# Nanobody mutations against a Bacteroidota cold-shock protein

Target cold-shock protein, possibly a single domain: MSPENIPLGIPKLENLPVDPIRSGTVTFFNESKGYGFIRDAQTQESLFVHVNGIAEQIKEGNTVTFQVEKGAKGLNAVKVKRLAK

Starting nanobody, numbered sequentially along the chain: QVQLVESGGGLVQAGGTLKLSCAASGSISDGGYWAWYRQAPGKQRELVASILTSGGTEYADSVKGRFTISKDNAENTLYLRMNSLKPEDTAVYYCKAERYEYYSNEEYWGQGTQVTVSS

Predicted complex (target, then binder):
């Protein structure tokens, strides 16, 4: 689905037509429990990330790239990499 | 269950200063994320500023250098100090908080406070 088919507003991740490389900010990361959340820079949506979906160690405040996959409880960030140091 | 209540809005002349407050009815500091959003008539709601649990901040380009986000964890309160206000800053300002849990996040929104900047 292209952006022009969405009502006036920020595109929703669930409506993107391709599995694009996304960027965002790590807003929370709990290293001991192996999970966190990433805020997509374009949609401002918060996505769950499990440590198994992370290629590089991340922490709160990092800028990252990622892809979106549908998980059991909604959309997840996967293939997460730090964008730049 | 958390309730957010904004205050501190009002009418101010261009170049003026306002300080917004957002009081939470419960703690958000553990795994929390706070933000101010704003919505002008006929426009989409946009992020103004955010503050992470660690204290790291982010600002929209249009407000950098003029606005300062801060929080007081002991008072469960988020603040936005707005300096050098412009008519373009006129909007309803909303407080948002997210509490992160394992496998989920909970979003809380305030009802908004009006800021009007006259030229």
């Amino acid at each position: 689905m292209s952006p022009e088919n969405i009502p006036l507003g920020i595109p929703k991740l669930e409506n993107l037509p391709v599995d694009p490389i996304r960027s965002g900010t790590v807003t929370f990361f709990n290293e001991s429990k192996g999970y966190g959340f990433i805020r997509d820079a374009q949609t401002q949506e918060s996505l769950f990330v499990h440590v198994n979906g992370i290629a590089e160690q991340i922490k709160e405040g990092n800028t990252v790239t990622f892809q979106v996959e549908k998980g059991a409880k909604g959309l997840n960030a996967v293939k997460v990499k730090r964008l730049a140091k | 269950q958390v309730q957010l209540v904004e205050s501190g809005g009002g009418l101010v002349q261009a170049g003026g200063t306002l300080k917004l407050s957002c009081a939470a009815s419960g703690s958000i500091s553990d795994g929390g994320y706070w933000a101010w959003y704003r919505q002008a008539p006929g426009k989409q709601r946009e992020l103004v500023a955010s503050i992470l649990t660690s204290g790291g901040t982010e600002y929209a380009d249009s407000v950098k250098g003029r606005f300062t986000i801060s929080k007081d964890n002991a008072e469960n309160t988020l603040y936005l100090r707005m300096n050098s206000l412009k008519p373009e800053d006129t909007a309803v300002y909303y407080c948002k908080a997210e509490r992160y849990e394992y496998y989920s996040n909970e979003e809380y929104w305030g009802q908004g406070t009006q800021v009007t900047v006259s030229s």

All structures and binding effects here are model predictions, and experiments could show something different.

## Y33→E, L52→Y, N105→A

This variant is predicted to be deleterious, so the starting design remains the template. In that design, binder Y33 (CDR1) lies against target T27 and R39 and hydrogen-bonds to R39. Binder L52 (CDR2) meets target T27 and E60, and binder N105 (CDR3) rests on target F37. With all three replaced, the nanobody cannot be placed reliably, and no single mutation can be blamed.

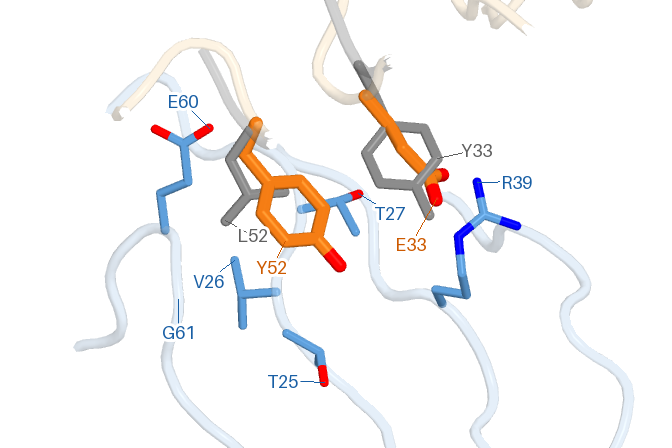
L52→Y and Y33→E overlaid on the template's pose near target T27, R39 and E60, with old side chains gray, new ones orange and target residues blue. In every panel, a dashed line is a polar contact in that particular model; some don't hold up in repeat predictions, and the text doesn't count them.

## G32→N, L52→Y, N105→P

Together these mutations weaken the modelled interaction and are dropped. Binder G32 in CDR1 has no stable contact to lose, but the binding position again becomes uncertain. Both variants so far carry Y52 and replace N105, so either change could contribute.

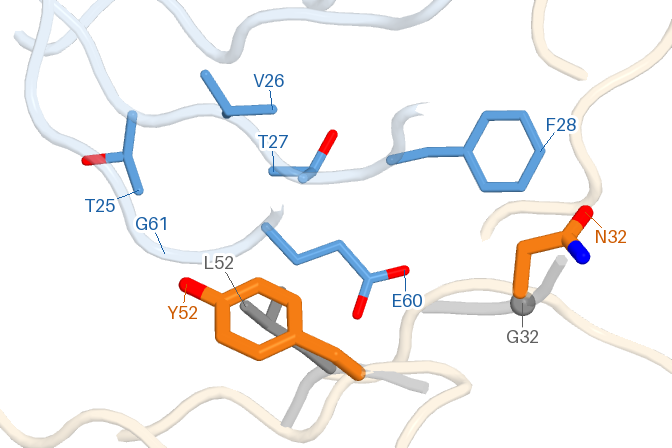
L52→Y and G32→N near target T27, F28 and E60.

## L52→F, T53→S, Y102→I

The modelled interaction gets stronger, and this variant becomes the template. Binder F52 keeps the leucine's contacts with target T27 and E60 and extends to T25 and G61, plausibly because a broad ring covers more surface. Binder S53 hydrogen-bonds to target E60, as T53 did through a backbone bond. In CDR3, I102 only grazes target K33 and Y35, giving up the tyrosine's packing and backbone bond with Y35.

Elsewhere, binder framework residue Y37 gains packing and a hydrogen bond with target Q44, while binder Y33 stops packing against target R39. The credit belongs to the set.

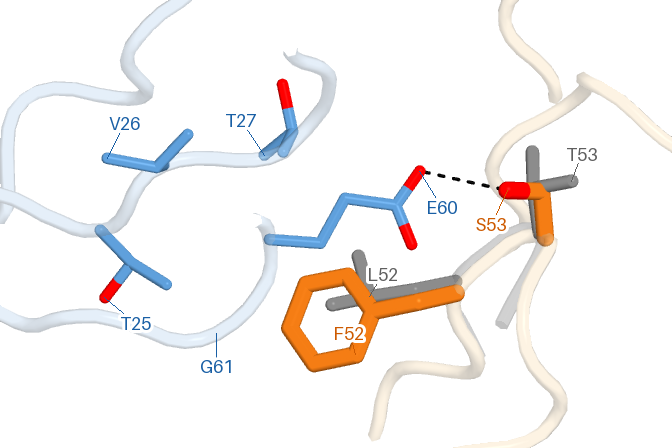
L52→F and T53→S beside target T25, T27, E60 and G61.

## G31→D

This CDR1 mutation is predicted to be beneficial and joins the template. The glycine only brushes target F28, whereas the aspartate sits against that ring and forms a salt bridge with target K33. Pairing a carboxylate with the lysine's positive charge likely explains much of the gain.

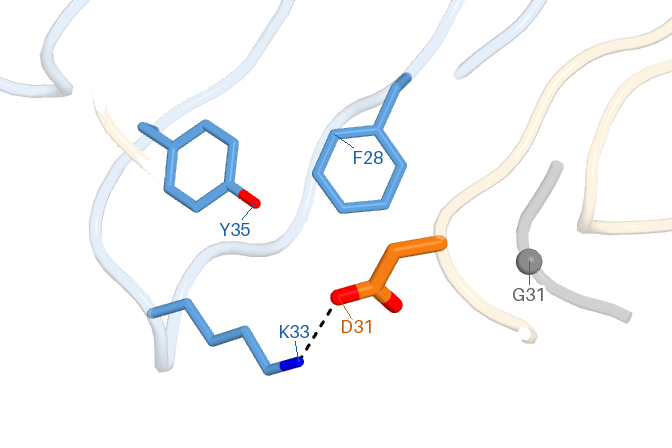
G31→D with target F28, K33 and Y35.

## Y33→S

Serine here strengthens the modelled interaction and is carried forward. It gives up the tyrosine's hydrogen bond to target R39 and makes only glancing contact with T27, while binder I102 gains a backbone hydrogen bond to target Y35. Removing a bulky ring may let the neighboring loops settle better.

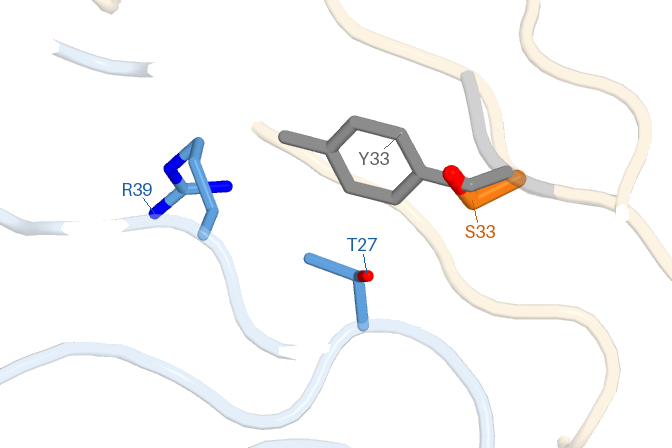
Y33→S next to target T27 and R39.

## D31→N, Y103→D, S104→Y

The combination is predicted to be deleterious and is not kept. Binder N31 still meets target F28 but, being uncharged, loses the salt bridge to K33. In CDR3, D103 keeps the tyrosine's contact with target K73 but not with F48, and Y104 skims target F37 just as serine did. Binder S53 also loses its backbone bond to target E60. Any of these losses could outweigh a new contact between binder Q44 and target I10.

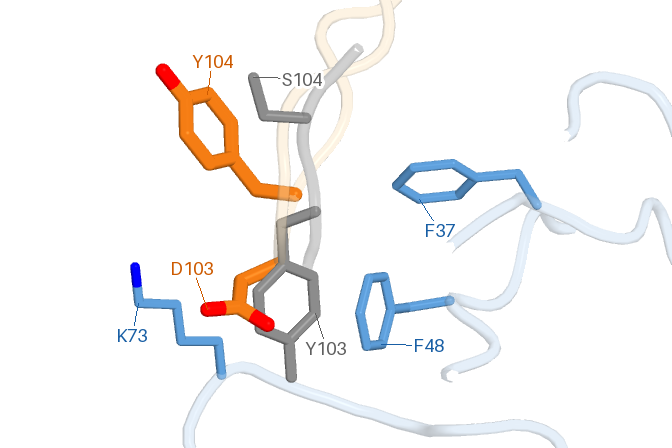
Y103→D and S104→Y near target F37, F48 and K73.

## N105→S

The predicted effect is neutral, and the template keeps N105. Serine rests on target F37 as asparagine does, so the amide appears dispensable.

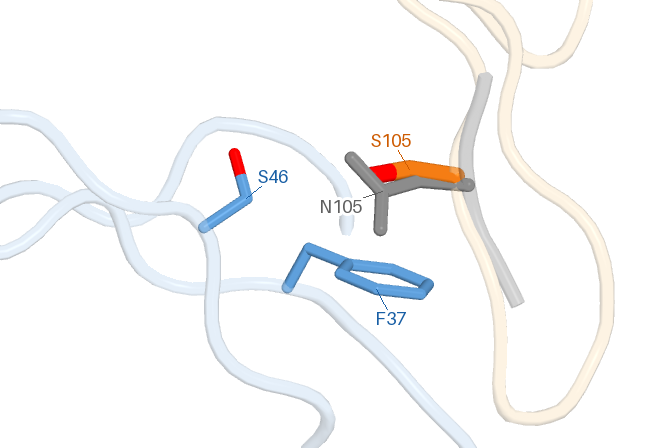
N105→S near target F37 and S46.

## R99→E

Reversing this CDR3 charge leaves the modelled interaction about the same, and the template is unchanged. Neither side chain holds a lasting target contact. Binder Q44 picks up target I10, with no evident benefit.

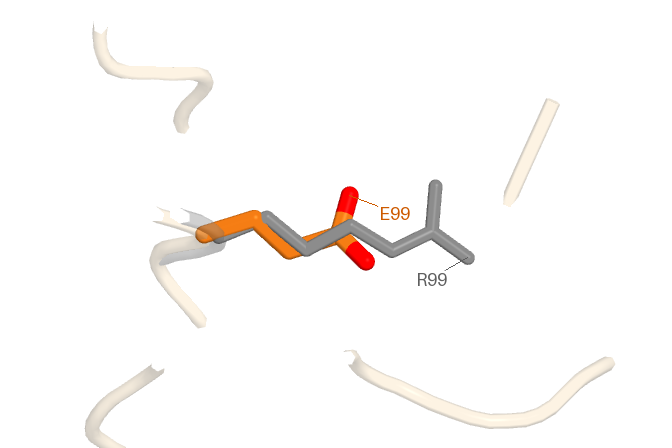
R99→E, with the old binder overlaid on the new pose and no target residue close enough to draw.

## S50→W, E101→V, Y103→I

The modelled interaction gets much weaker, and the variant is discarded. In CDR2, W50 trades the serine's hydrogen bond to target R39 for packing against T27 and R39. In CDR3, V101 loses the glutamate's light touch on target Y35, while I103 still meets target F48 and K73.

The nanobody shifts, gaining contacts with target P3, I10 and T25. It loses the salt bridge from binder D31 to target K33, the backbone bond from binder S53 to target E60, and the hydrogen bond from binder E58 to target T25. The tryptophan's bulk may drive this shift, though it is not tested alone.

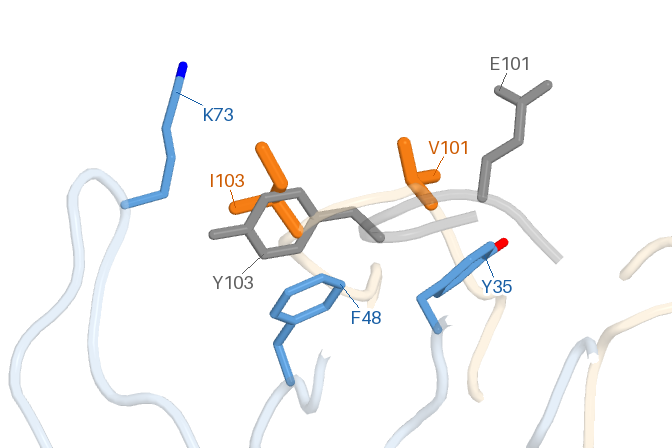
Y103→I and E101→V near target Y35, F48 and K73.

## D30→E, S53→T, N105→W

This set is predicted to be strongly deleterious and is left out. Binder E30 in CDR1 loses the aspartate's faint contact with target F28. Binder T53 retains the backbone bond to target E60 but not the serine's additional hydrogen bond. Binder W105 spans target F37 and S46, yet that wider contact does not rescue the variant.

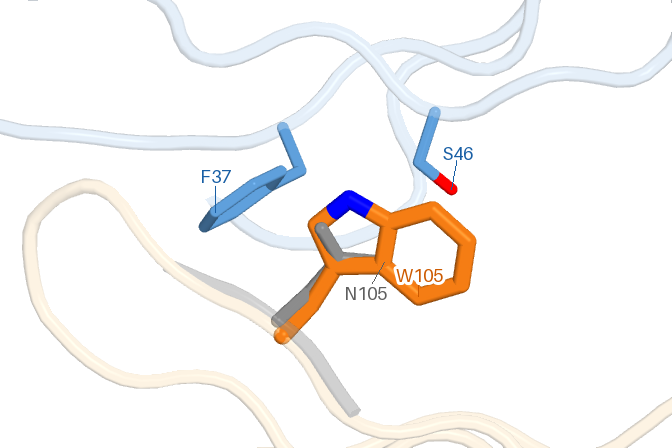
N105→W against target F37 and S46.

## G32→H, R99→E, E106→T

These mutations are predicted to be beneficial, and all three enter the template. Binder H32 lightly touches target T27 and F28, where glycine brushed only F28. CDR3 positions 99 and 106 have no stable target contact before or after. R99→E alone was neutral, which points toward the other two or the combination, but the contacts do not explain the gain.

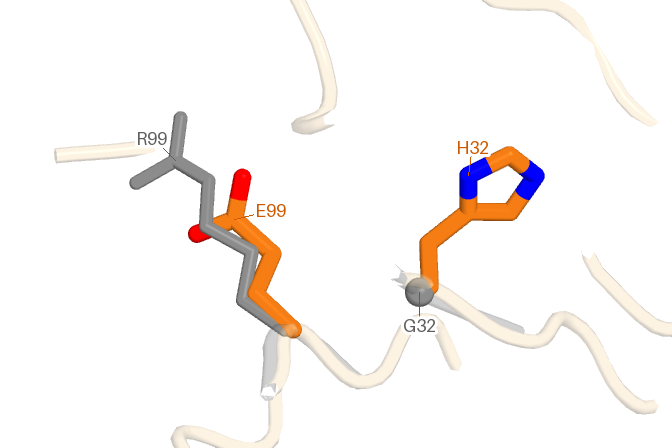
G32→H and R99→E, with the old binder overlaid on the new pose and no target residue close enough to draw.

## D31→Y, F52→N, E58→D

A much weaker modelled interaction results, so the template stays. Binder Y31 meets target F28 but cannot form the K33 salt bridge. Binder N52 holds target E60 but lets go of T27 and G61. In CDR2, the shorter D58 keeps the salt bridge to target R39 but no longer reaches T25. Hydrogen bonds from binder S53 and S54 to target E60 also disappear, as does binder Y100's packing on target T27.

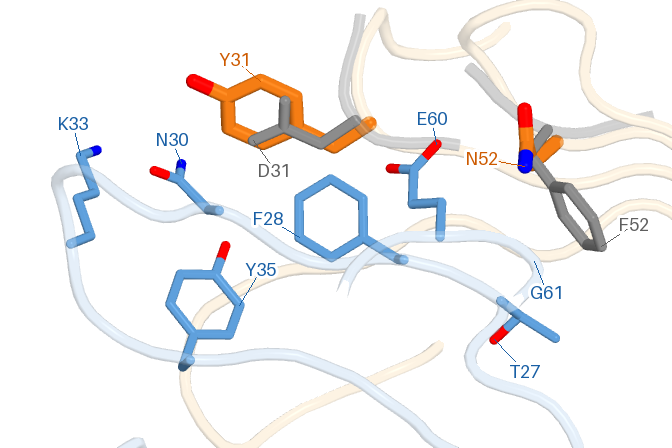
F52→N and D31→Y near target T27, F28, K33, E60 and G61.

## F52→H

Histidine is predicted to be deleterious, and F52 is retained. The smaller, more polar ring meets target T27 and E60 but misses G61, and binder S50 loses its hydrogen bond to target R39. Since no variant with tyrosine or asparagine here improves either, this patch seems to prefer a nonpolar ring.

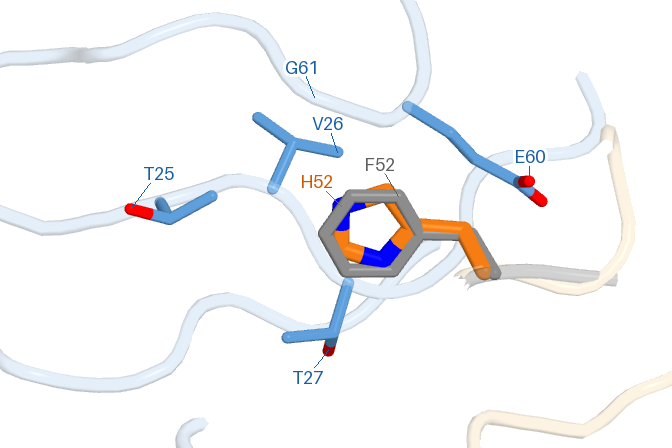
F52→H beside target T27, E60 and G61.

## E98→I

The modelled interaction weakens, so E98 stays in CDR3. The glutamate hydrogen-bonds to target S46, which an isoleucine side chain cannot do. The bonds from binder S50 to target R39 and binder E58 to target T25 also vanish, suggesting that E98 helps seat the wider interface.

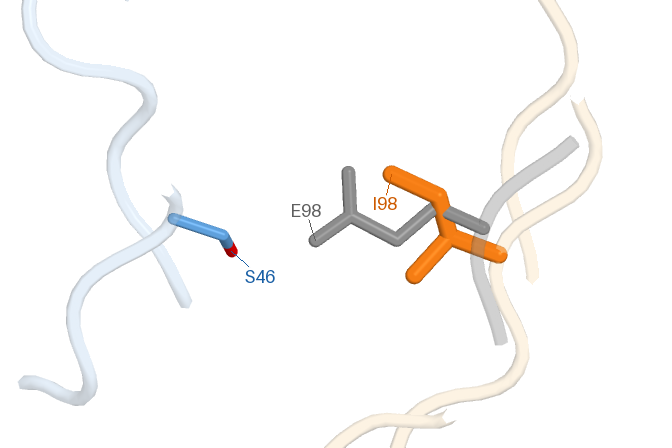
E98→I near target S46.

## S50→D, K96→F, Y103→R

This variant is predicted to be strongly deleterious and is set aside. In the template, binder S50 hydrogen-bonds to target R39, binder K96 in CDR3 grazes target Q44, and binder Y103 lies against target F48 and K73. The variant has no dependable binding position. Arginine near K73 could be repelled, but the mutations cannot be separated.

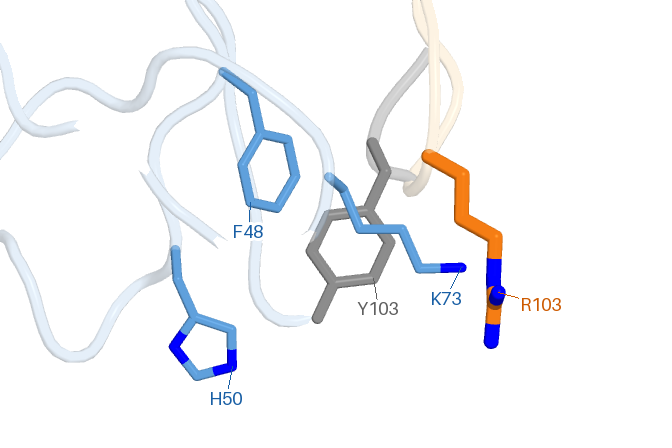
Y103→R overlaid on the template's pose near target F48, H50 and K73.

## D31→E, S50→P, S53→A

Here the modelled interaction gets far weaker, and the template is unchanged. Binder E31 preserves the contacts with target F28 and K33 and adds hydrogen bonds to N30 and Y35. Binder P50 loses target R39, while binder A53 touches target F28 and holds E60 through a backbone bond. Binder Y37 loses its hydrogen bond to target Q44, and binder E58 leaves target T25. The two serine replacements are therefore the likelier cause.

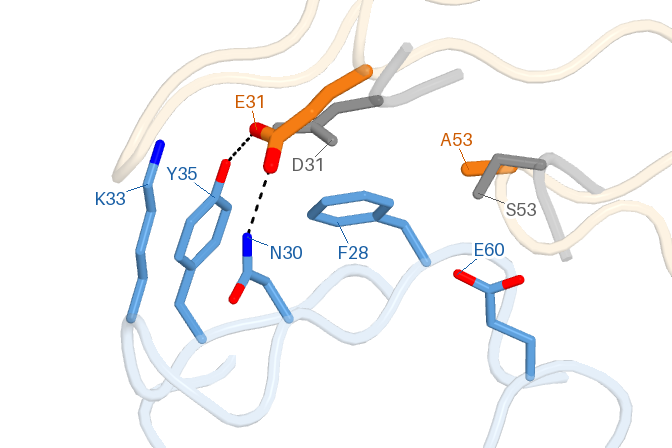
D31→E and S53→A with target F28, N30, K33, Y35 and E60.

## E101→P

Proline is predicted to be deleterious and is not adopted. Both residues only skim target Y35 and F37, so the contacts offer no explanation. Proline may constrain the CDR3 backbone unfavorably.

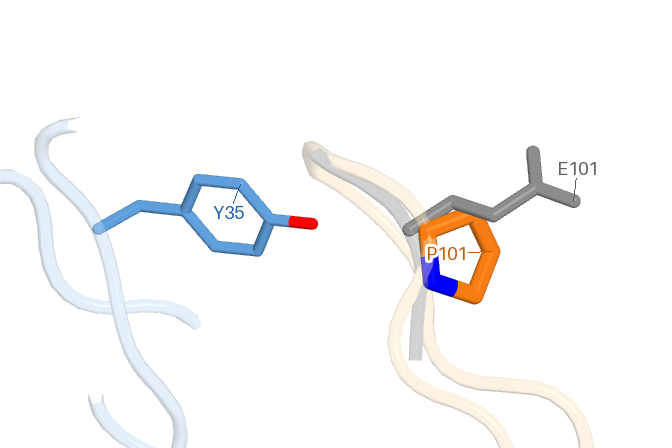
E101→P near target Y35.

## I102→E

This mutation is predicted to be neutral, and I102 remains. Both residues lie against target Y35 and F48 and make a backbone hydrogen bond to Y35. That bond needs no particular side chain, which may explain the tolerance.

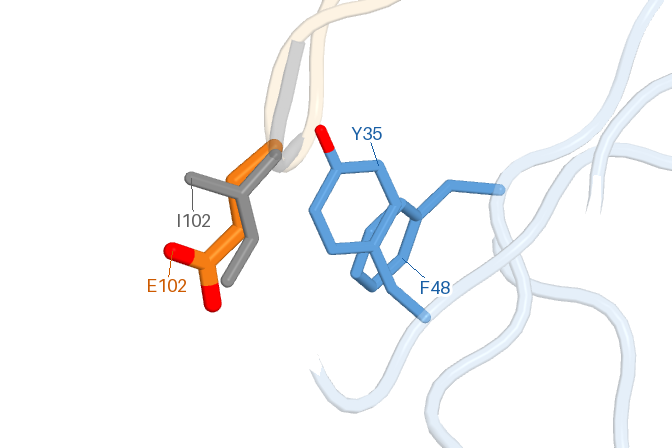
I102→E beside target Y35 and F48.

## The resulting design

The best design carries G31→D, G32→H, Y33→S, L52→F, T53→S, R99→E, Y102→I and E106→T. Its modelled interaction is much stronger than the starting design's, and its interface is predicted with confidence.

Final sequence: QVQLVESGGGLVQAGGTLKLSCAASGSISDDHSWAWYRQAPGKQRELVASIFSSGGTEYADSVKGRFTISKDNAENTLYLRMNSLKPEDTAVYYCKAEEYEIYSNTEYWGQGTQVTVSS

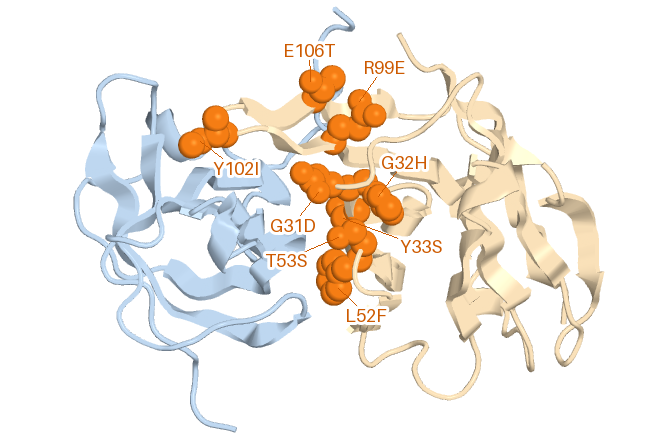
The final complex, with the target pale blue, the binder pale orange and side chains that differ from the start as orange spheres.

## What this target wants from a binder

The predictions favor a binder that covers the target's exposed aromatic residues and pairs with the polar groups around them. Binder Y100, never mutated here, lies across target T27, F28 and F37 and hydrogen-bonds to T27 and Y35. Binder I102 and Y103 cover target Y35, F48 and K73, while the framework adds Y37 at target Q44 and R45 at target P7.

The favored side chains are an acid at binder position 31 for target K33, phenylalanine at 52 for the T27–E60–G61 patch, and glutamate at 98 for target S46. Serine is preferred over tyrosine at 33. Evidence from combined mutations also supports serines at 50 and 53, facing target R39 and E60, and glutamate at 58, reaching both T25 and R39. Binder positions 99, 102 and 105 tolerate some change.

The predictions argue against histidine at 52, isoleucine at 98 and proline at 101. Less directly, they disfavor other polar residues at 52 and added bulk at 50 or 105, since extra packing does not appear to repay lost hydrogen bonds and salt bridges.